The site considered here, on an N-acetylmuramoyl-L-alanine amidase family protein from an unclassified Lactonifactor, poses a mixed chemical problem. Broad tryptophan rings lie close to the positive charges of lysine and arginine, so a binder has to accommodate greasy and charged surfaces side by side. Our binder is an antibody Fv. Every structure and every effect on binding below is a computed estimate, not a measurement.

Target (possibly a single domain): MQTGWQRIGGTWYYLNGSGAMQTGWVLDGITWYYLIGSGAMQTGWQKIGRDWYYFNGSGAMAVNTWVGNSYVGADGRWIR

Starting design: VH: EVQLQESGAELMKPGASVKISCKATGYNINRYALEWIKQRPGHSLEWIGEIAPSLGVTYYNEKVKGKVTFTADASSNTAYMQLSSLTSEDSAVYYCARSDDEGEYWGQGTTLTVSS VL: DIELTQSPATLSVTPGDSVSLSCRASQSVDNNLHWYQQKSHESPRLLIKYASTLLSGIPSRFSGSGSGTDFTLSINSVETEDFGVYFCQQEDDSLETFGGGTKLDIK

Structure prediction before any mutation:
């Protein structure tokens, strides 16, 4: 049974403790990640609901920091 | 005072392309996402997508994939929506809007008529 | 796509009547459901955000309730300026959708 992060065909996926592929928001440690409906981990700027979030090249959500000239808050939301 | 002013009504032939403008005053378009909404006569509102110019990203409704392109020009503080390969189903009023925690602002709408 | 089904399609009332408009989502949208009013030849106007939060400047006769899949816009003592079309909108999904609208007509 495979669990945790899995790379398949160059794309990252996340399997929970029972081996089920996750979609949506995933908290791994203190870091948030986002997986679209296919299970694929997202990077870069992503629209989730009404808000924009930034995920670095490893998929980690940026919080309380500048991404270029754009700031993201404690919950990862782009602040105008 | 935040205002969104759209370009005037358009009468177009099938197969042509059109570019609708949305000029912002009272704020810098680079700092906020801007949405586009379609409304055919007698129909509900249809969300087309949005542009976040400072982020360099767009998000499109899958139903309009290949039909629309969003751009923005910071020097004129104006956003644009281009529609291509026009058909009669593109005849509608098109709104630009900004909706966020600071407020809700809508353009006056641009009527596009595509003749049969 | 999250479908929003509004009912009734048309509601005919006399000024002074109280009314309730329904919006049902095809899946839970939590409280990410908003209500708009659109009068003839005008842009939509946001009345209520997050199911129940009345925007500043909107008359207190408007109220919203519900969560998850079932939402209601209520108007106590309809006034002549309230006639028009009312839309619900969800922003729970990145693809935003609107309901088909309820037309509030004078009887």
């Amino acid at each position: 049974m495979q669990t945790g992060w899995q790379r398949i065909g160059g794309t990252w996926y996340y399997l929970n403790g029972s081996g089920a592929m996750q979609t949506g928001w995933v908290l791994d440690g203190i870091t948030w990640y986002y997986l679209i409906g296919s299970g694929a981990m997202q990077t870069g700027w992503q629209k989730i609901g009404r808000d924009w979030y930034y995920f670095n090249g490893s998929g980690a959500m940026a919080v309380n920091t500048w991404v270029g000239n754009s700031y993201v808050g404690a919950d990862g939301r782009w602040i105008r | 005072e935040v205002q969104l002013q759209e370009s005037g009504a358009e009468l177009m032939k099938p197969g042509a392309s059109v570019k609708i403008s949305c000029k912002a005053t009272g704020y810098n378009i680079n700092r906020y996402a801007l949405e586009w909404i379609k409304q055919r006569p007698g129909h509900s509102l249809e969300w087309i997508g949005e542009i976040a110019p400072s982020l360099g990203v767009t998000y499109y409704n899958e139903k309009v994939k290949g039909k629309v392109t969003f751009t923005a020009d910071a020097s004129s503080n104006t956003a644009y929506m281009q529609l291509s390969s026009l058909t009669s189903e593109d005849s509608a009023v098109y709104y630009c809007a900004r909706s966020d925690d600071e407020g809700e602002y809508w353009g006056q709408g641009t009527t596009l008529t595509v003749s049969s | 796509d999250i479908e929003l089904t509004q009912s009734p399609a048309t509601l005919s009332v006399t000024p002074g009547d109280s009314v309730s408009l329904s919006c049902r989502a095809s899946q839970s949208v939590d409280n990410n459901l908003h209500w708009y009013q659109q009068k003839s030849h005008e842009s939509p106007r946001l009345l209520i955000k997050y199911a129940s939060t009345l925007l500043s400047g909107i008359p207190s006769r408007f109220s919203g309730s519900g969560s998850g899949t079932d939402f209601t816009l209520s108007i106590n003592s309809v006034e002549t300026e309230d006639f028009g079309v009312y839309f619900c909108q969800q922003e729970d999904d990145s693809l935003e959708t609107f309901g088909g609208g309820t037309k509030l007509d004078i009887k």

Numbering runs sequentially along each chain, and binder residues are labelled heavy-chain or light-chain. At the start, CDR-H2 covers target W45, W52 and W78, while acidic residues from both chains meet target K47 and R50.

Is heavy-chain L55V with light-chain E91D an improvement on the starting design?

Prediction: No, a step backward. The CDR-H2 leucine lies against target W45, W52 and W78, and the CDR-L3 glutamate forms a salt bridge with target R50. Both replacements are shorter and may not reach, but the variant cannot be placed reliably, and neither mutation can be singled out.

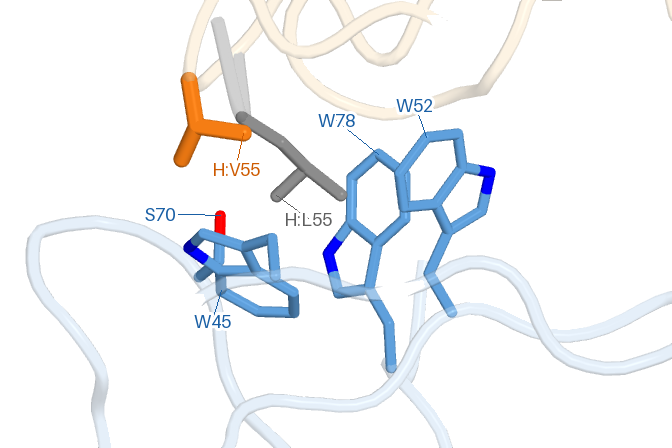
Heavy-chain L55V near target W45, W52, S70 and W78, with the old side chain gray, the new one orange and the target's residues blue. Here and below, any dashes link polar atoms that lie close in one sampled model; the description keeps to bonds found in a majority of the models.

Will light-chain Y50F let the binder engage the target more strongly?

Prediction: No, about as strongly. Removing this CDR-L2 hydroxyl trades a hydrogen bond to target R50 for ring contact with the same arginine, apparently an even exchange.

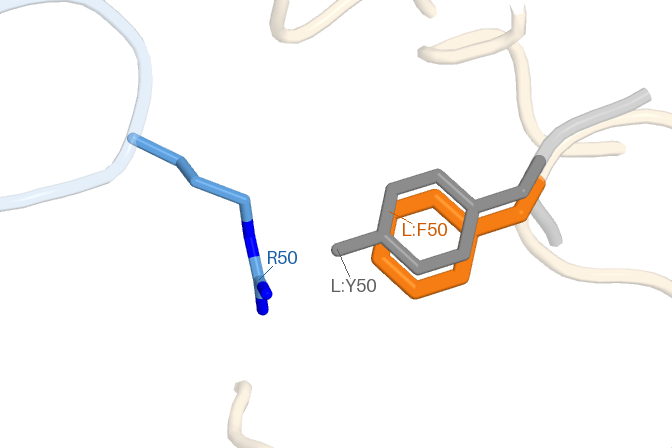
Light-chain Y50F beside target R50.

Does heavy-chain S99T help or harm binding?

Prediction: It helps, and is carried forward. The CDR-H3 serine has a backbone hydrogen bond to target R50. Threonine keeps it, adds another to target K47 and bonds to R50 through its side chain. The pose also shifts: heavy-chain E35 gains a salt bridge with K47 while heavy-chain W47 and E50 lose contacts, so the benefit may be spread across the interface.

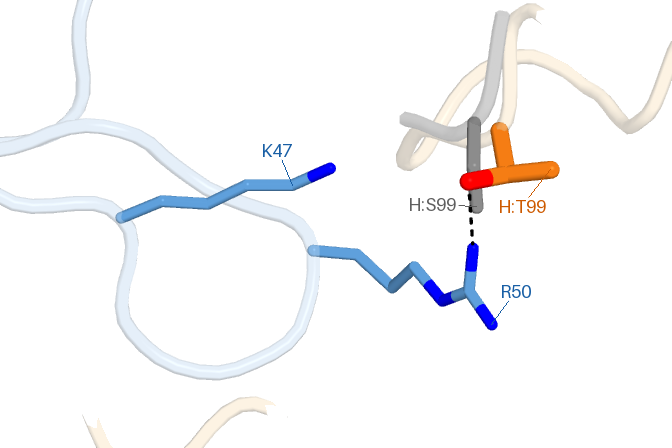
Heavy-chain S99T with target K47 and R50, the old binder laid onto the new pose.

Is the binder worse after light-chain D92I than the best design so far?

Prediction: Yes, it binds worse. In this pose, the CDR-L3 aspartate hydrogen-bonds to target Y34 and the backbone of target G37. Isoleucine manages only a backbone bond to Y34, suggesting that this spot suits a polar side chain.

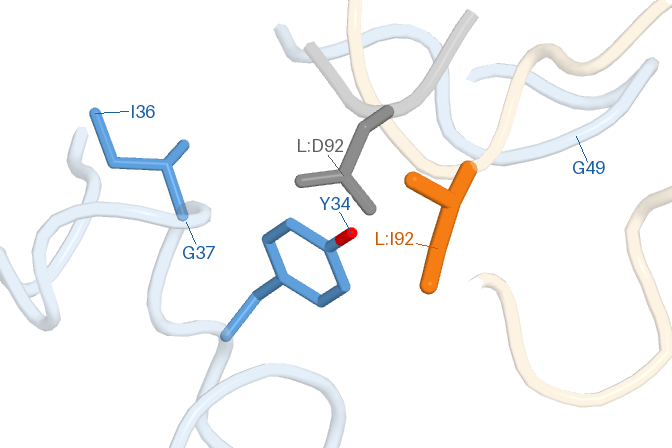
Light-chain D92I near target Y34, I36, G37 and G49.

Is light-chain D93F/S94T an upgrade?

Prediction: No, a downgrade. Phenylalanine touches target I36 as aspartate does, and threonine preserves serine's hydrogen bonds to target Q46 and the K47 backbone. The losses lie elsewhere, between light-chain N32 and target I48 and between light-chain Q89 and target R50. Added bulk in CDR-L3 may disturb its neighbours.

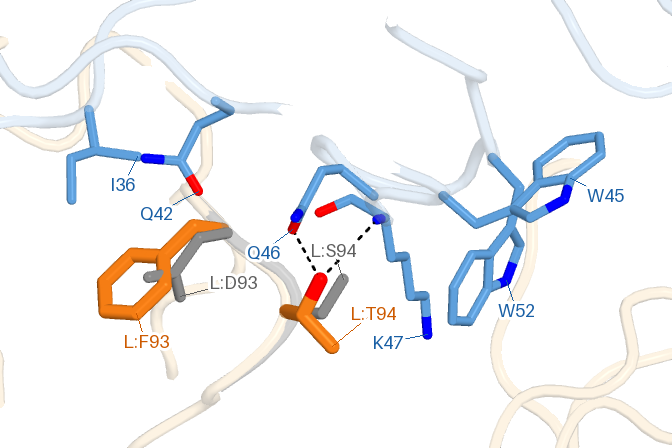
Light-chain D93F/S94T near target I36, Q42, W45, Q46, K47 and W52.

If built, would light-chain D93S beat the best design so far?

Prediction: Probably not; they would be even. Serine gives up contact with target I36 for hydrogen bonds to target Q42, Q46 and the K47 backbone. These new bonds bring no clear gain, perhaps because they only replace bonds to water.

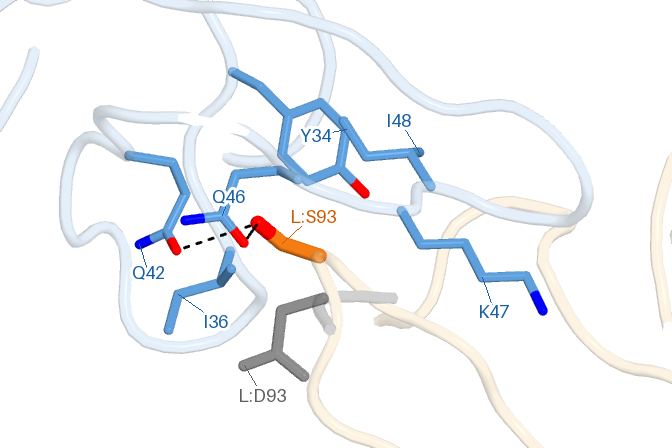
Light-chain D93S near target Y34, I36, Q42, Q46, K47 and I48.

Is heavy-chain S54H with light-chain S94A an improvement?

Prediction: No, a large step backward. The heavy-chain serine's backbone bonds to target S70, and the light-chain serine bonds to target Q46 and K47. Histidine might crowd the first spot, and alanine removes a hydroxyl from the second, but the variant's placement is too uncertain to tell which matters.

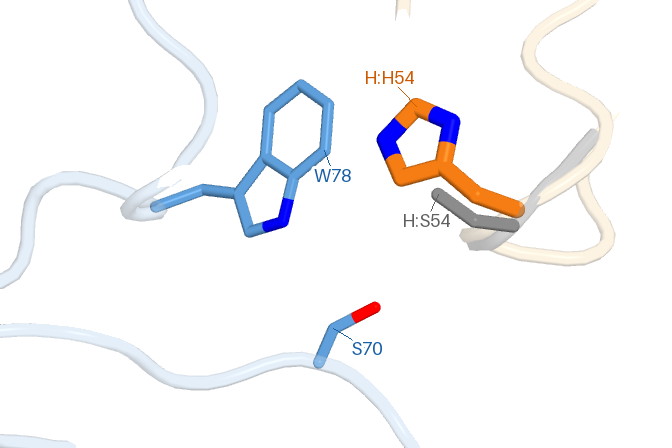
Heavy-chain S54H near target S70 and W78.

Will heavy-chain T99V with light-chain Y50D make the binder hold on more strongly?

Prediction: No, about as strongly. Valine replaces threonine's hydrogen bonds with simple contact against target R50. Aspartate, despite its complementary charge, only grazes target G49 and R50, where tyrosine sits snugly. New contacts from light-chain E91 to target K47 and R50 may compensate.

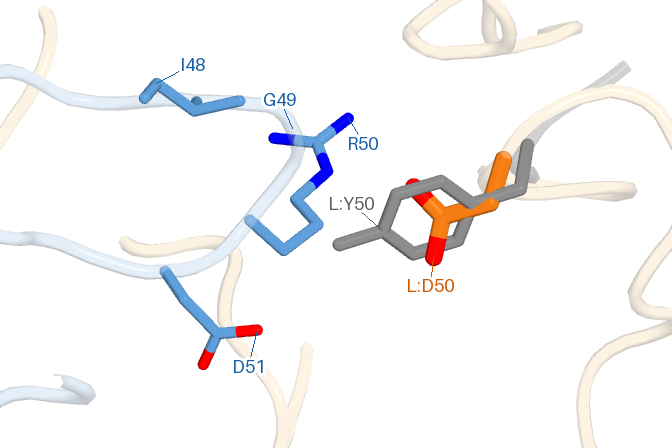
Light-chain Y50D near target I48, G49, R50 and D51.

Does light-chain N32D/Q89V help or harm?

Prediction: It harms binding greatly. The CDR-L1 asparagine hydrogen-bonds to target Y34 and the G49 backbone, and the CDR-L3 glutamine to target R50. Losing both amides plausibly breaks this network, though no dependable pose emerges to confirm it.

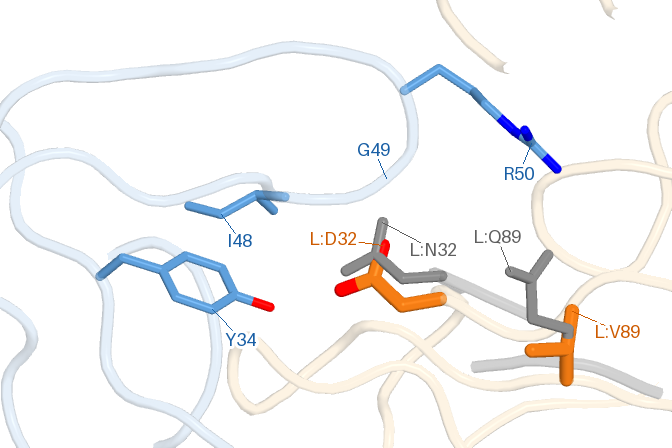
Light-chain N32D/Q89V with target Y34, I48, G49 and R50, the variant laid onto the earlier design's pose.

Is the binder worse after light-chain E91T?

Prediction: No, it binds better, and the mutation joins heavy-chain S99T. Glutamate forms salt bridges with target K47 and R50, whereas threonine simply rests against R50. The pose shifts again, restoring heavy-chain W47 and E50 contacts with K47 and the E50 hydrogen bond to target W52. The better overall seating may outweigh the lost charge pairs.

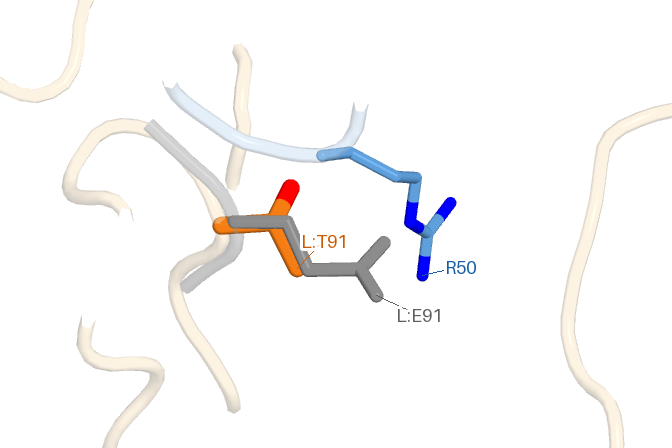
Light-chain E91T beside target R50, the old binder laid onto the new pose.

Is heavy-chain A33T/V57S an upgrade over the best design so far?

Prediction: Yes, an upgrade, and both mutations stay. In CDR-H1, an alanine that hardly reaches the target becomes a threonine hydrogen-bonded to target R80. In CDR-H2, serine loses valine's contact with target W45 but keeps target W52, which heavy-chain E50 and A52 now also lean against. The new bond is a plausible contributor, but the credit belongs to the pair.

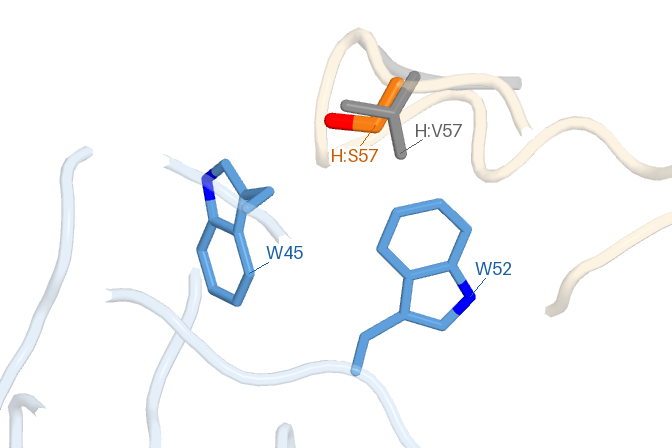
Heavy-chain V57S near target W45 and W52.

If built, would heavy-chain L55E beat the best design so far?

Prediction: Probably not; it would fall far short. Leucine nestles among target W45, W52 and W78, and with glutamate no credible complex emerges. Burying a charge among those rings is likely to be costly.

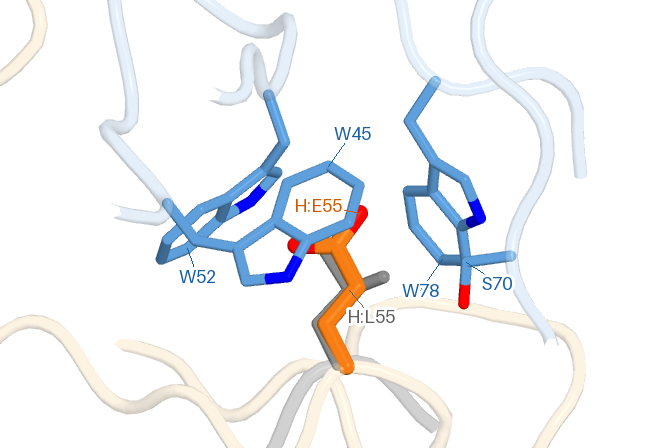
Heavy-chain L55E with target W45, W52, S70 and W78, the variant laid onto the earlier design's pose.

Is heavy-chain L55I an improvement?

Prediction: No, a large step backward, again without a trustworthy pose. Isoleucine matches leucine in size and greasiness but branches closer to the backbone. The three target tryptophans, or the CDR-H2 loop itself, seem sensitive to shape.

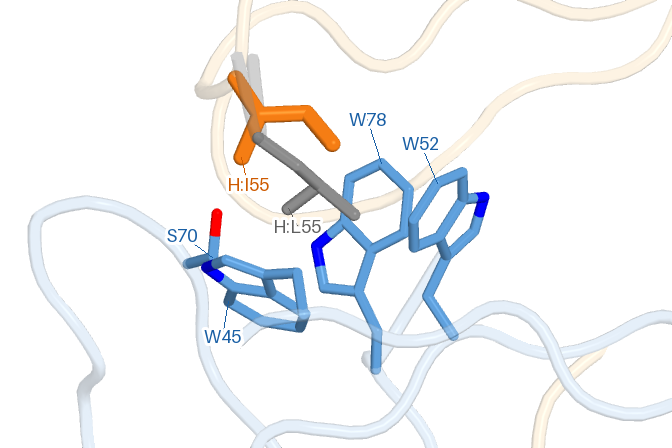
Heavy-chain L55I near target W45, W52, S70 and W78.

Will heavy-chain Y32D/S54G let the binder engage more strongly?

Prediction: Yes, more strongly, and both are kept. The CDR-H1 tyrosine only brushes target W78 and R80, while aspartate forms a salt bridge with R80. Glycine, like the serine before it, makes little contact with target S70. Meanwhile, target R50 swaps a salt bridge with light-chain E96 for a hydrogen bond with light-chain Y50. The R80 pairing is an appealing explanation, although glycine's flexibility could also contribute.

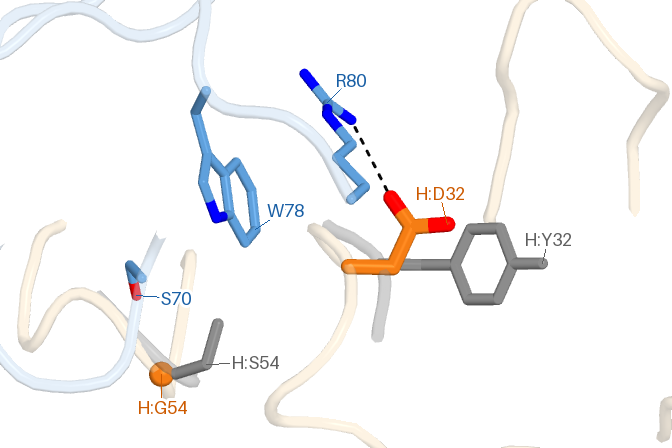
Heavy-chain Y32D/S54G near target S70, W78 and R80.

Does heavy-chain L55F help or harm?

Prediction: It harms. Phenylalanine reaches the same three target tryptophans as leucine, and heavy-chain T33 even gains contact with target W78. The contacts do not explain the decline; the larger ring may simply fit less comfortably.

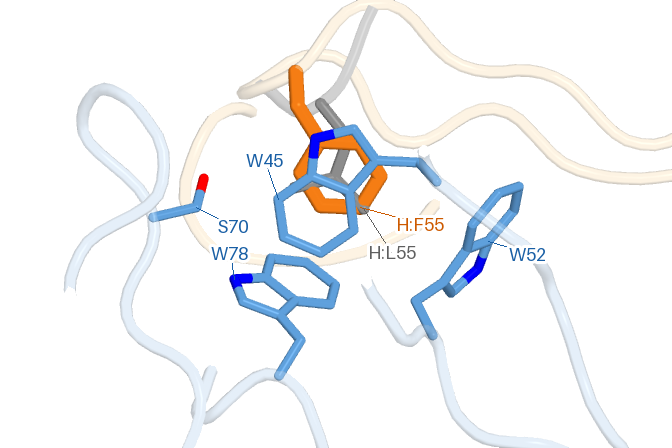
Heavy-chain L55F near target W45, W52, S70 and W78.

Is the binder worse after light-chain E96H?

Prediction: Yes, it binds far worse. This CDR-L3 glutamate forms a salt bridge with target K47, which histidine scarcely touches. Heavy-chain W47 and light-chain S94 also stop pressing against the lysine, so the acid probably helps hold it in place.

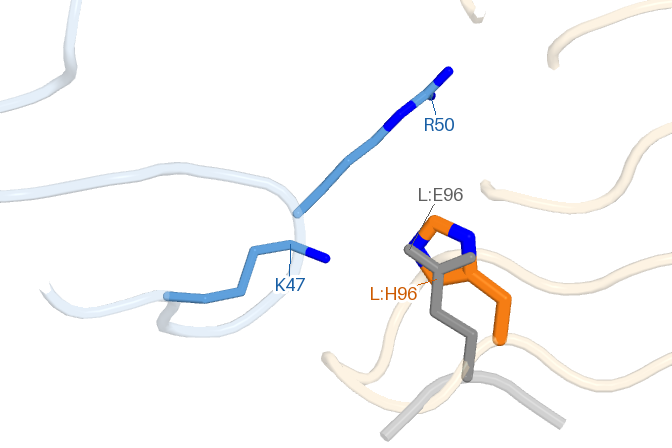
Light-chain E96H near target K47 and R50.

Is light-chain E96F an upgrade?

Prediction: No, a downgrade. Phenylalanine lies against target K47 and R50, which may explain why it suffers less than histidine, but it cannot replace the salt bridge. Hydrogen bonds from heavy-chain T33 to target R80 and from light-chain Y50 to target R50 also disappear.

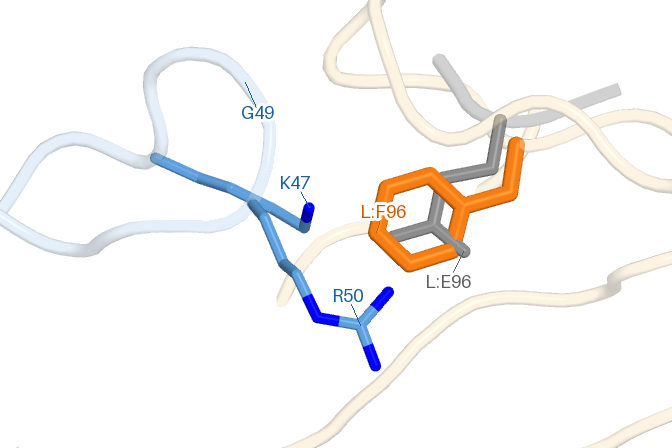
Light-chain E96F near target K47, G49 and R50.

The best design overall carries heavy-chain Y32D/A33T/S54G/V57S/S99T and light-chain E91T. It is predicted to bind far better than the start, with a confidently modelled interface.

Final design: VH: EVQLQESGAELMKPGASVKISCKATGYNINRDTLEWIKQRPGHSLEWIGEIAPGLGSTYYNEKVKGKVTFTADASSNTAYMQLSSLTSEDSAVYYCARTDDEGEYWGQGTTLTVSS VL: DIELTQSPATLSVTPGDSVSLSCRASQSVDNNLHWYQQKSHESPRLLIKYASTLLSGIPSRFSGSGSGTDFTLSINSVETEDFGVYFCQQTDDSLETFGGGTKLDIK

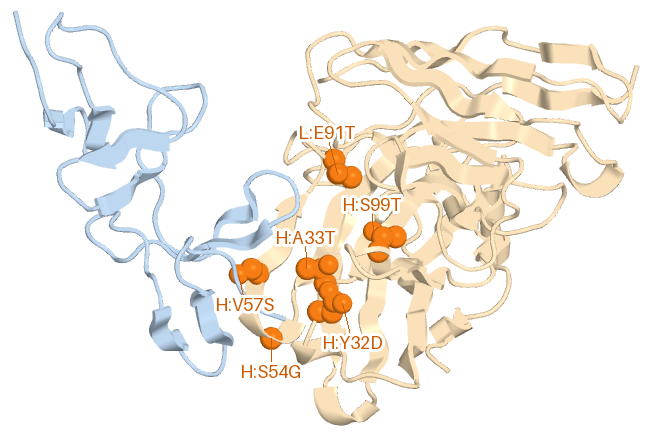
The whole final complex, with the target pale blue, the binder pale orange and side chains that differ from the start as orange spheres.

So what does this target want? Among target W45, W52 and W78, the predictions favor leucine at heavy-chain 55 over a charged, differently branched or aromatic replacement. For target K47 they favor an acid at light-chain 96, within a surround of heavy-chain E50, W47 and Y59 and light-chain S94. For target R80 they favor short polar partners, heavy-chain D32 and T33, though these arrive together with G54 and S57.

Near target R50, the favored residues are neutral: threonine at light-chain 91 and tyrosine at light-chain 50, where phenylalanine does about as well on the starting design. Threonine is also preferred to serine at heavy-chain 99. The predictions discourage bulky hydrophobic replacements in CDR-L3, removing the light-chain N32 and Q89 amides together, and assuming that every salt bridge is worth keeping, since its value seems to depend on how the whole binder sits.